Side chains at the interface of a minibinder and an AbiEi antitoxin domain protein

Let us begin with a tryptophan. It sits in a loop of our target, an AbiEi antitoxin C-terminal domain-containing protein from the TACK group of archaea, and offers a broad aromatic face in a site that also holds several acidic residues. Opposite it lies a 94-residue binder of three helices, whose variants we compare. Everything said here about binding is a prediction drawn from modeled interfaces, so neither structures nor outcomes are measured.

The target sequence: MHLHEIREALESSGRLVFDVKQISVLLGVPRSHAKVYAARLVSKNWAWRPRRGIIALTEDEFVLATQLVEPSYISMHSALYLHGILDQVPAFIECVTTRQSLNLREIGICYRRISPVIFFGYSRLDRQKSYVHVAAPEKAVLDMVYFGYQPPNDVELDLNMLRRMADRFSLLDSPRARRVARWVRKLAD

The starting binder: MFNKYDFEKLLKDKSKSKEELIKIGEKQFKEAIKLYKEVTKEFEEAIKKAEKLKPGDHNKKILLKMRFRRIERMFAYIENQLKNIKKFFKKLLS

This is the structural model for those sequences.
Amino acid sequence: MHLHEIREALESSGRLVFDVKQISVLLGVPRSHAKVYAARLVSKNWAWRPRRGIIALTEDEFVLATQLVEPSYISMHSALYLHGILDQVPAFIECVTTRQSLNLREIGICYRRISPVIFFGYSRLDRQKSYVHVAAPEKAVLDMVYFGYQPPNDVELDLNMLRRMADRFSLLDSPRARRVARWVRKLAD
Amino acid sequence: MFNKYDFEKLLKDKSKSKEELIKIGEKQFKEAIKLYKEVTKEFEEAIKKAEKLKPGDHNKKILLKMRFRRIERMFAYIENQLKNIKKFFKKLLS
């Protein structure tokens, strides 16, 4: 395959971040061929390597965030920024995942592990002809409380949605989940 | 760290004494200075990596560009925080 055809096939998938297995599946080639194609893209500066075994066709940290580590979604201050609720770009892109917690300091992305029970409340947003996964404002705030951050005081939230989401946190027997429950009860006052 | 609305809400909070408000502002200032020291160290490390960057190493160039963008955002955040703290103390002492 010509290098131009490889890039077009990858971009047509809607992803901009790929490991060798994903390239192999997308192009219908063995992993050995996928490795060579990835190396050619990188050698021509059409892609770069944010981590070992992964290539990216983008430098956008938000697109990188939920495609580098899966499953994951952007939450907390970073989600509120993407929704236009906060106007300052976060220093680190804040994500949650059901996989191992990970801090990618060089690219400015942080992943915090949460239980699959509370891995919900996010949606796909289009960005740079690709996608990100982003928490709804209510879930971003609940994730902040869960991790011990102080949520912004002036964020307009749907209280019924907050209560329904908080009920899912109550399925966990943990101090962090109890903190979420206390915080939501305080709002009802 | 607090945004300007957090500080404005605190100034109207009648359950807190002036001494408590001063301590809260002092804590926010200390946190900002701690972050400033951390970002300065990050900036120095990034400069050292830039000095060692070989011509044509596209991958490391991209990583450095991203690191410098992050450092710039962190300094901007700290500058805004210090501005808010200054306004807080100015209103508290007026």

The binder's third helix makes most of the initial contact. Its N59, I62, L63 and M66 gather around that tryptophan, target W48, while its K65 pairs with target E59 and its R69 and R73 with target E61. Each design is made from, and judged against, the best so far, which we call the parent sequence. All replacements are in the binder.

Adding M66L to the binder should make binding tighter. In the third helix, methionine rests against target W48 and E61; leucine keeps these neighbors and also reaches target E59 and I107. Its branched, less flexible side chain may fit this patch better. Elsewhere, binder E42 gains a salt bridge to target R105, though binder R70 now lies close to that same positive charge. M66L enters the parent sequence.

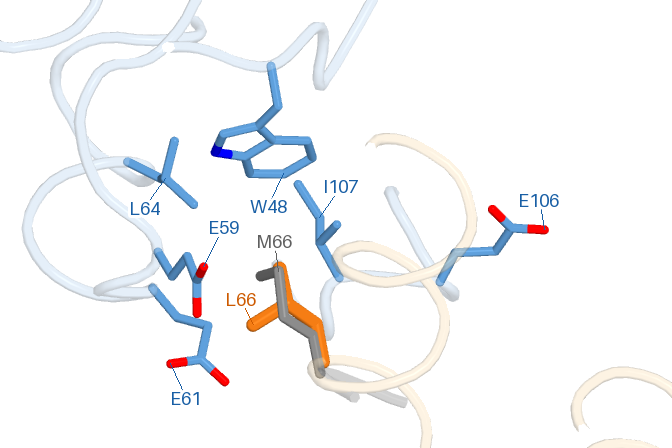
M66L with target W48, E59, E61, L64, E106 and I107; close-ups show the old side chain in gray, the new in orange and target residues in blue. The close-ups each come from a single predicted structure, whose polar contacts are dashed; only those that persist from model to model count as bonds in the text.

With K65R in place, the target is predicted to be engaged about as well as by the parent sequence. Lysine and arginine both form a salt bridge from the third helix to target E59, so the chemistry changes little. We keep K65.

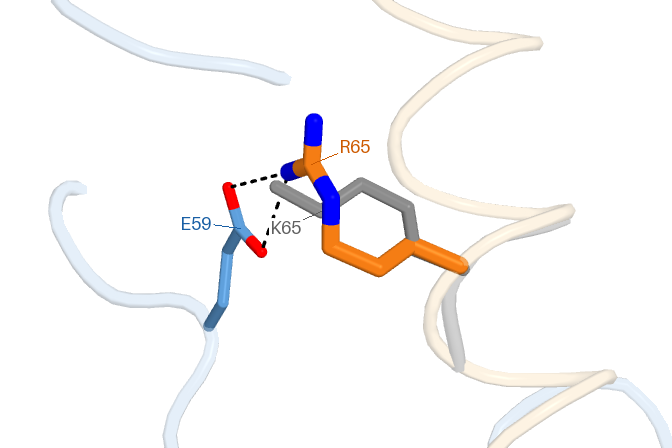
K65R beside target E59.

For R69Y, the prediction is a setback. Arginine here, in the third helix, forms a salt bridge with target E61 and a hydrogen bond to the backbone of target E59. Tyrosine only grazes E61, and an uncharged ring is probably a poor match for this acidic spot. R69 stays.

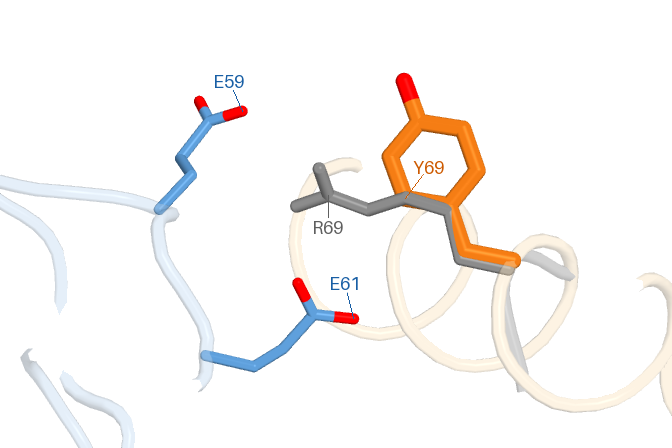
R69Y with target E59 and E61.

With D6E, predicted binding moves upward. Both aspartate and glutamate lie against target Q150 from the first helix. The extra methylene may let the side chain settle more comfortably, but the contacts do not explain the gain. The parent sequence now carries M66L and D6E.

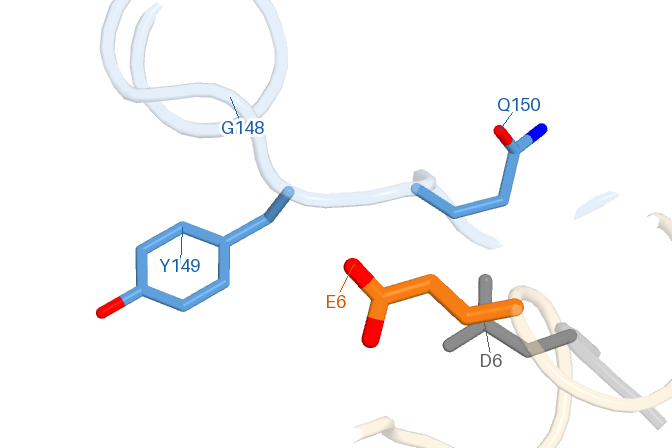
D6E near target G148, Y149 and Q150.

In the K9Y variant, modeled recognition of the target is essentially unchanged. The first-helix lysine just brushes target Q150, whereas tyrosine leans on it more fully. Added contact need not bring added benefit, and the replacement is not kept.

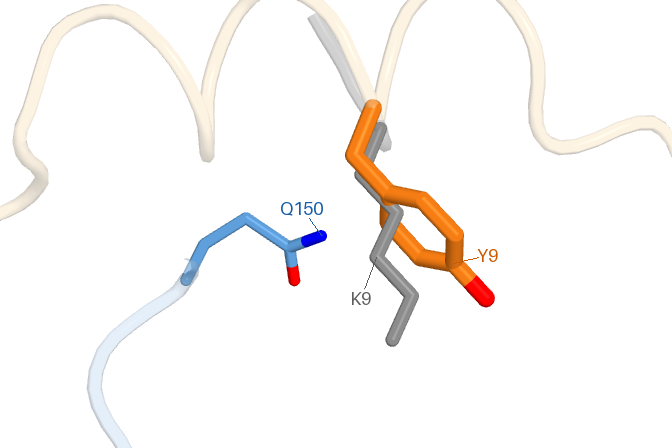
K9Y beside target Q150.

Modeling suggests that, with K65N, the binder retains its affinity. The short, neutral asparagine gives up the salt bridge to target E59 and finds no lasting partner. That bridge apparently contributes little, perhaps because water competes well for the charges. The parent sequence stands.

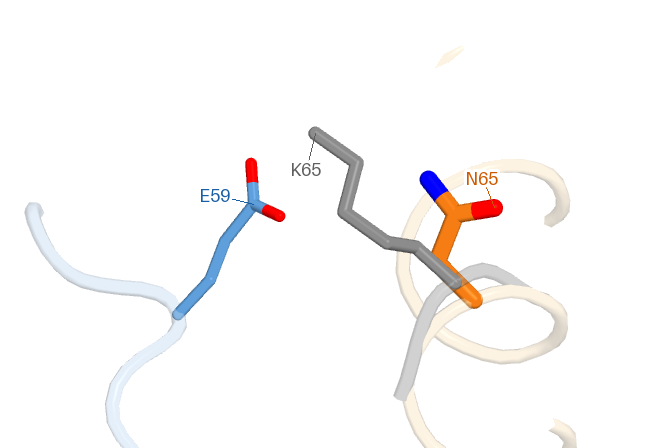
K65N and target E59.

Adding N59E and R69G together should make binding far weaker. At binder position 59, glutamate keeps the hydrogen bond to the backbone of target R49 but loses touch with target W48. Glycine at 69 gives up the arginine's bonds to target E59 and E61 and may also loosen the third helix. The R69Y result makes the lost arginine a likely contributor, though we cannot apportion the damage. Neither replacement is kept.

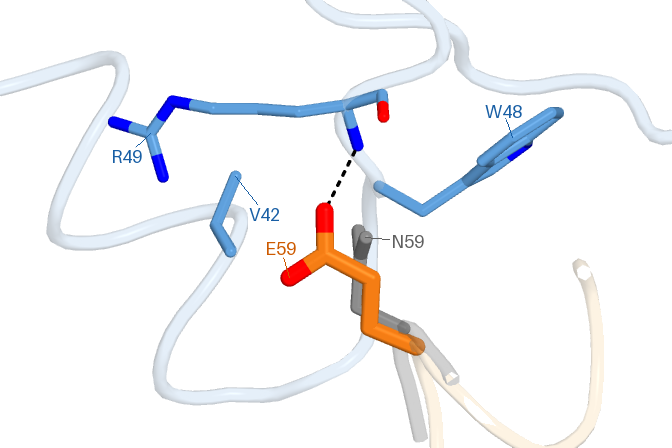
N59E with target V42, W48 and R49.

With R70A and L93F in place, we expect the target to be engaged better than by the parent sequence. Both lie in the third helix. Binder R70 touches target F92, R105 and G108 and bonds to the backbone of R105, but holds like charges close together. Alanine instead tucks against target I107, while binder R67 and R73 find new backbone partners in target R105 and I107, respectively. R73 lets go of the backbone at target P90 and A91, and binder K4 gains a salt bridge to target D154.

Position 93 makes no sustained contact as either leucine or phenylalanine. Relief of repulsion at 70 is therefore a plausible explanation, although no design separates the replacements. Both join the parent sequence.

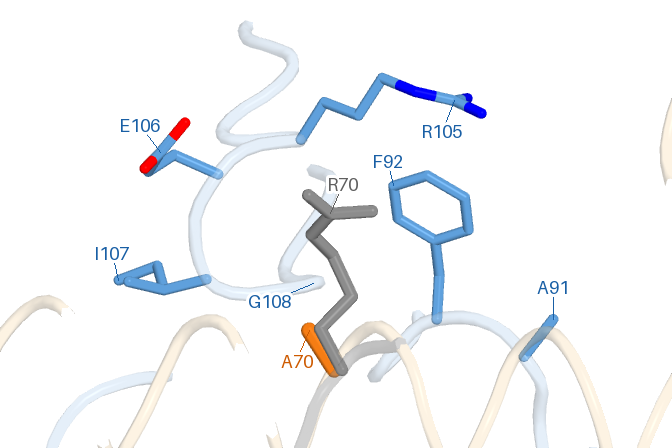
R70A among target A91, F92 and R105 through G108.

For Y5E with Y77Q, the computed result is a step back. In the first helix, Y5 stretches along the target loop from Q150 to D154 and hydrogen-bonds to D154. Glutamate covers only P152 and N153, albeit with a bond to the backbone of N153. In the third helix, glutamine at 77 touches target A91 just as tyrosine does. The lost ring at 5 seems the likelier cause, but this design cannot settle that. We keep both tyrosines.

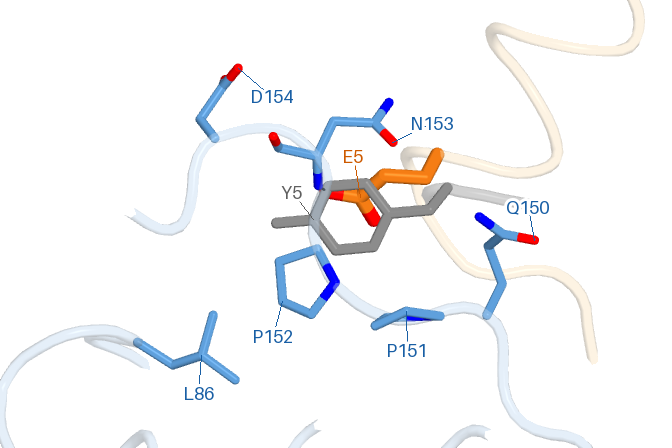
Y5E with target L86 and Q150 through D154.

With N3W, predicted binding moves neither clearly up nor down. Asparagine, in the binder's opening loop, hydrogen-bonds to the backbone of target Q150. Tryptophan instead bonds to target H77 and spreads over target L86, Q88 and P90. Meanwhile binder K4 and Y5 lose their polar links to target D154, so gains and losses may cancel. N3 remains.

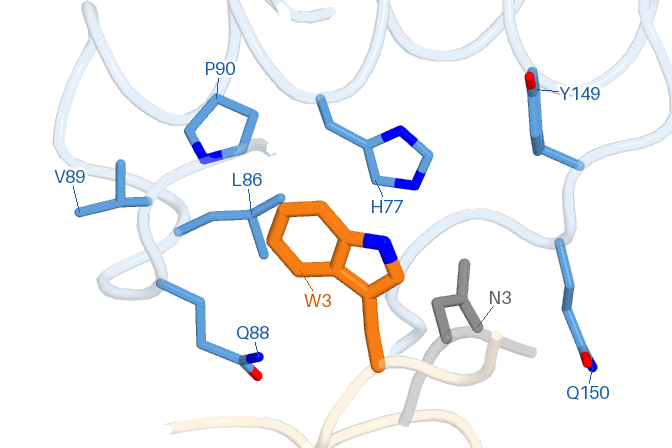
N3W among target H77, L86, Q88, P90 and Q150.

In the variant combining R69K and M74K, modeled recognition is poorer. Lysine at 69 preserves the salt bridge to target E61 but not the backbone bond to target E59. Farther along the helix, methionine at 74 lies against target A91 and F92, while lysine retains only F92. Binder R67 also loses its bonds to target R105 and E106. Either replacement could be responsible, and neither goes forward.

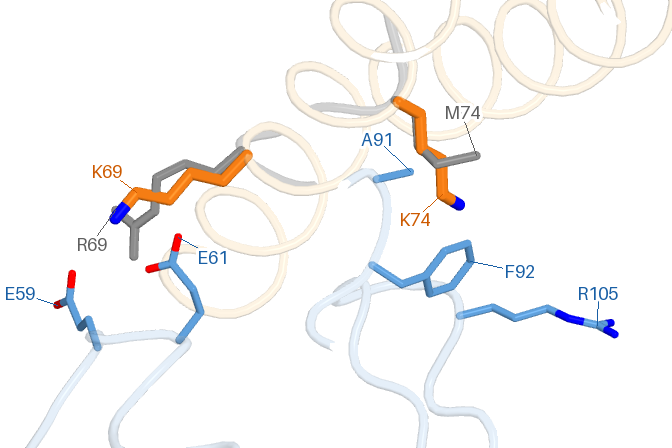
R69K and M74K with target E59, E61, A91, F92 and R105.

Modeling suggests that, with E42Y, the binder loses affinity. This second-helix glutamate forms a salt bridge with target R105. Tyrosine still touches and hydrogen-bonds to that arginine, but cannot balance its charge, which probably matters here. Binder R67 also loses its hold on the R105 backbone. We keep E42.

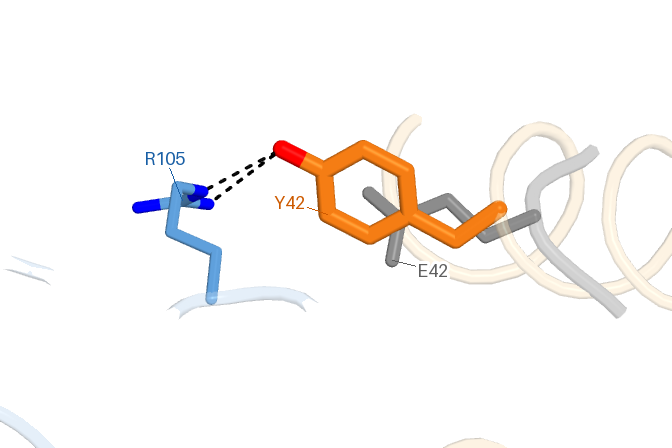
E42Y beside target R105.

Adding R67H should leave binding about the same. The third-helix arginine bonds to the backbone of target R105 and pairs with target E106. Histidine gives up those interactions but stays against E106, with a hydrogen bond between their backbones. Binder K49 takes up a salt bridge to E106, which may compensate. The parent sequence is unchanged.

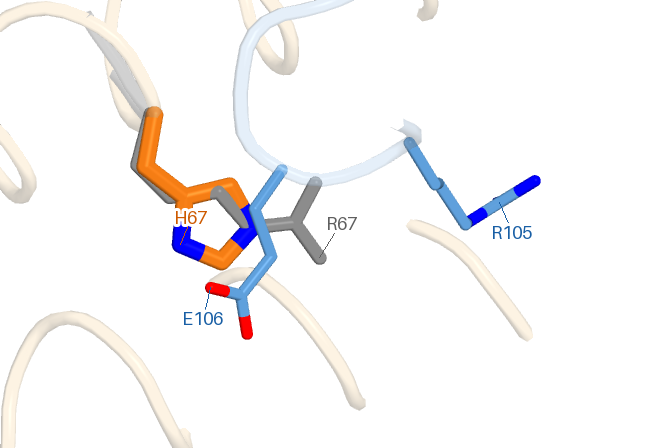
R67H with target R105 and E106.

With L63S in place, the target should be engaged about as well as before. Leucine rests on target W48 from the third helix, and the small, polar serine hardly reaches it. We might expect a penalty, and the contacts do not fully explain its absence; perhaps binder I62 and L66 cover the ring sufficiently. L63 stays.

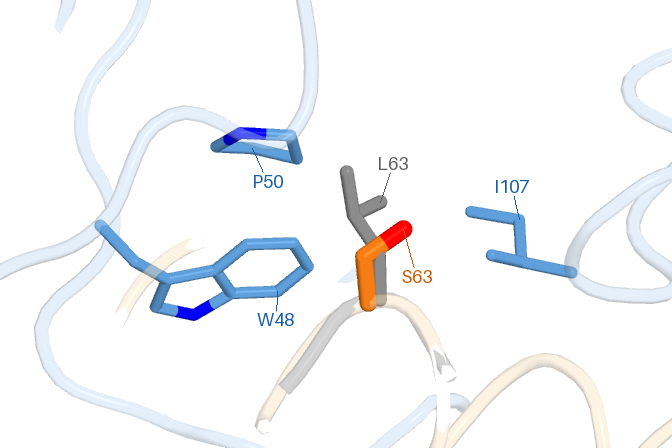
L63S near target W48, P50 and I107.

For K65F, the prediction is a neutral change. Phenylalanine lies against target E59 in place of the salt bridge. Since lysine, arginine, asparagine and phenylalanine all fare alike, neither charge nor size seems decisive here. We retain the lysine.

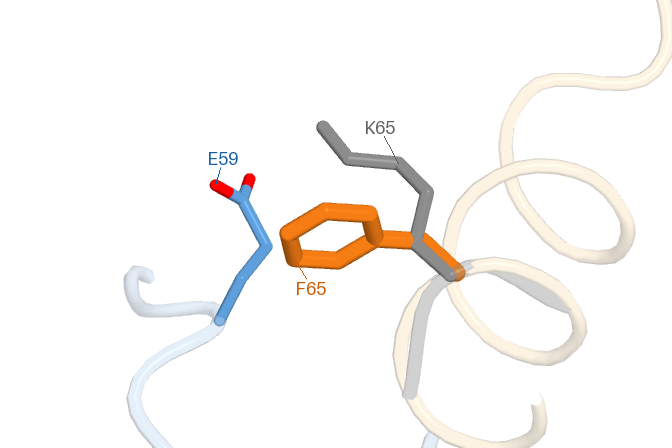
K65F next to target E59.

With Y5F, predicted binding holds level. Removing the hydroxyl costs the contacts with target N153 and D154, but the ring remains against target Q150, P151 and P152 and also meets target L86. The hydrogen bond to D154 thus appears dispensable, as does the salt bridge from binder K4, which also disappears. The parent sequence keeps Y5.

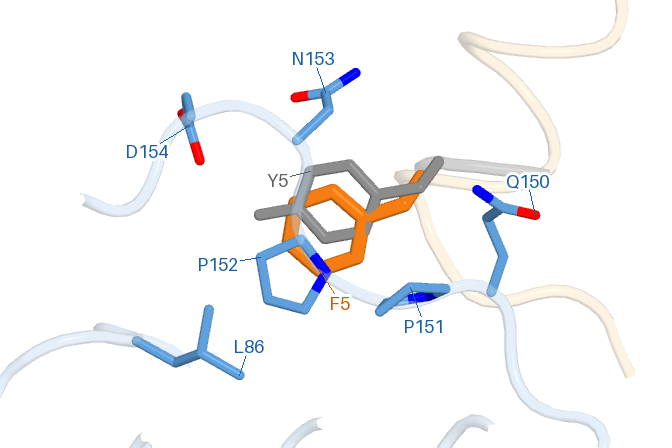
Y5F with target L86 and Q150 through D154.

In the Y5Q variant, recognition is predicted to be poorer. Of the target loop that tyrosine covers, glutamine touches only P152, and binder E8 loses its hydrogen bond to target N153. Taken with Y5F and the design containing Y5E, this points to the aromatic ring, a flat surface well suited to lying against prolines. Y5Q is set aside.

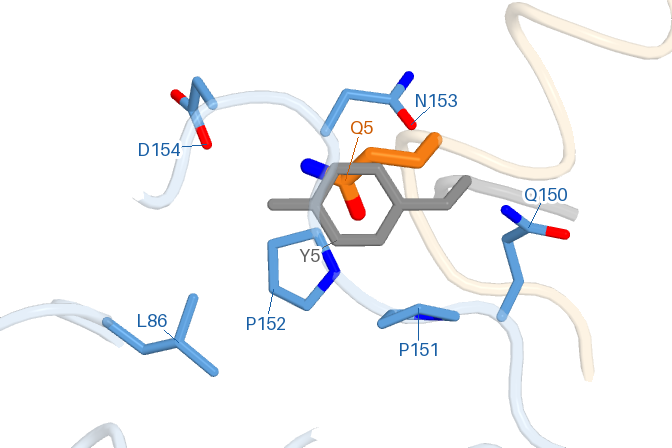
Y5Q with target L86 and Q150 through D154.

The best design overall, then, carries D6E, M66L, R70A and L93F, and its predicted binding is far better than that of the starting binder, with a confidently modeled interface.

Its sequence: MFNKYEFEKLLKDKSKSKEELIKIGEKQFKEAIKLYKEVTKEFEEAIKKAEKLKPGDHNKKILLKLRFRAIERMFAYIENQLKNIKKFFKKLFS

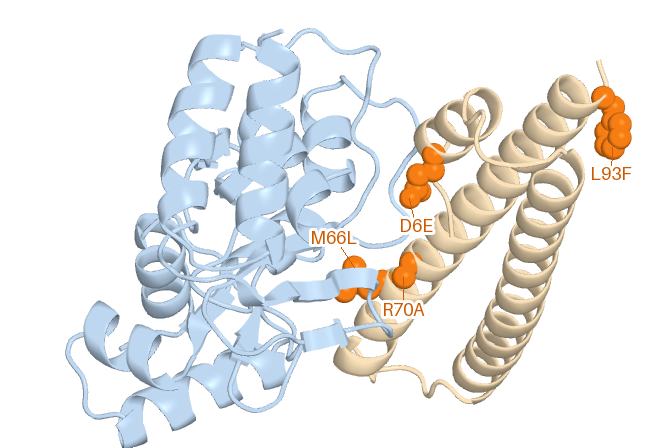
The whole final complex, with the target in pale blue, the binder in pale orange and side chains that differ from the start as orange spheres.

So what does this target want? Along the binder's third helix, the predictions favor leucine at 66 against target W48 and I107, and arginine at 69, where it reaches both the charge of target E61 and the backbone of target E59. Binder R73 also pairs with E61, though it is never varied. Near target R105, they favor an acidic side chain at binder position 42 and, on the evidence of paired replacements only, a small uncharged one at 70 and a nonpolar one at 74. In the first helix, they favor an aromatic ring at 5 against the target's proline-containing loop, and glutamate over aspartate at 6.

Binder positions 3, 9, 63, 65 and 67 tolerate the replacements tried. What the predictions advise against is giving up the arginine at 69, trading the ring at 5 for a flexible polar side chain, or removing the negative charge that faces target R105.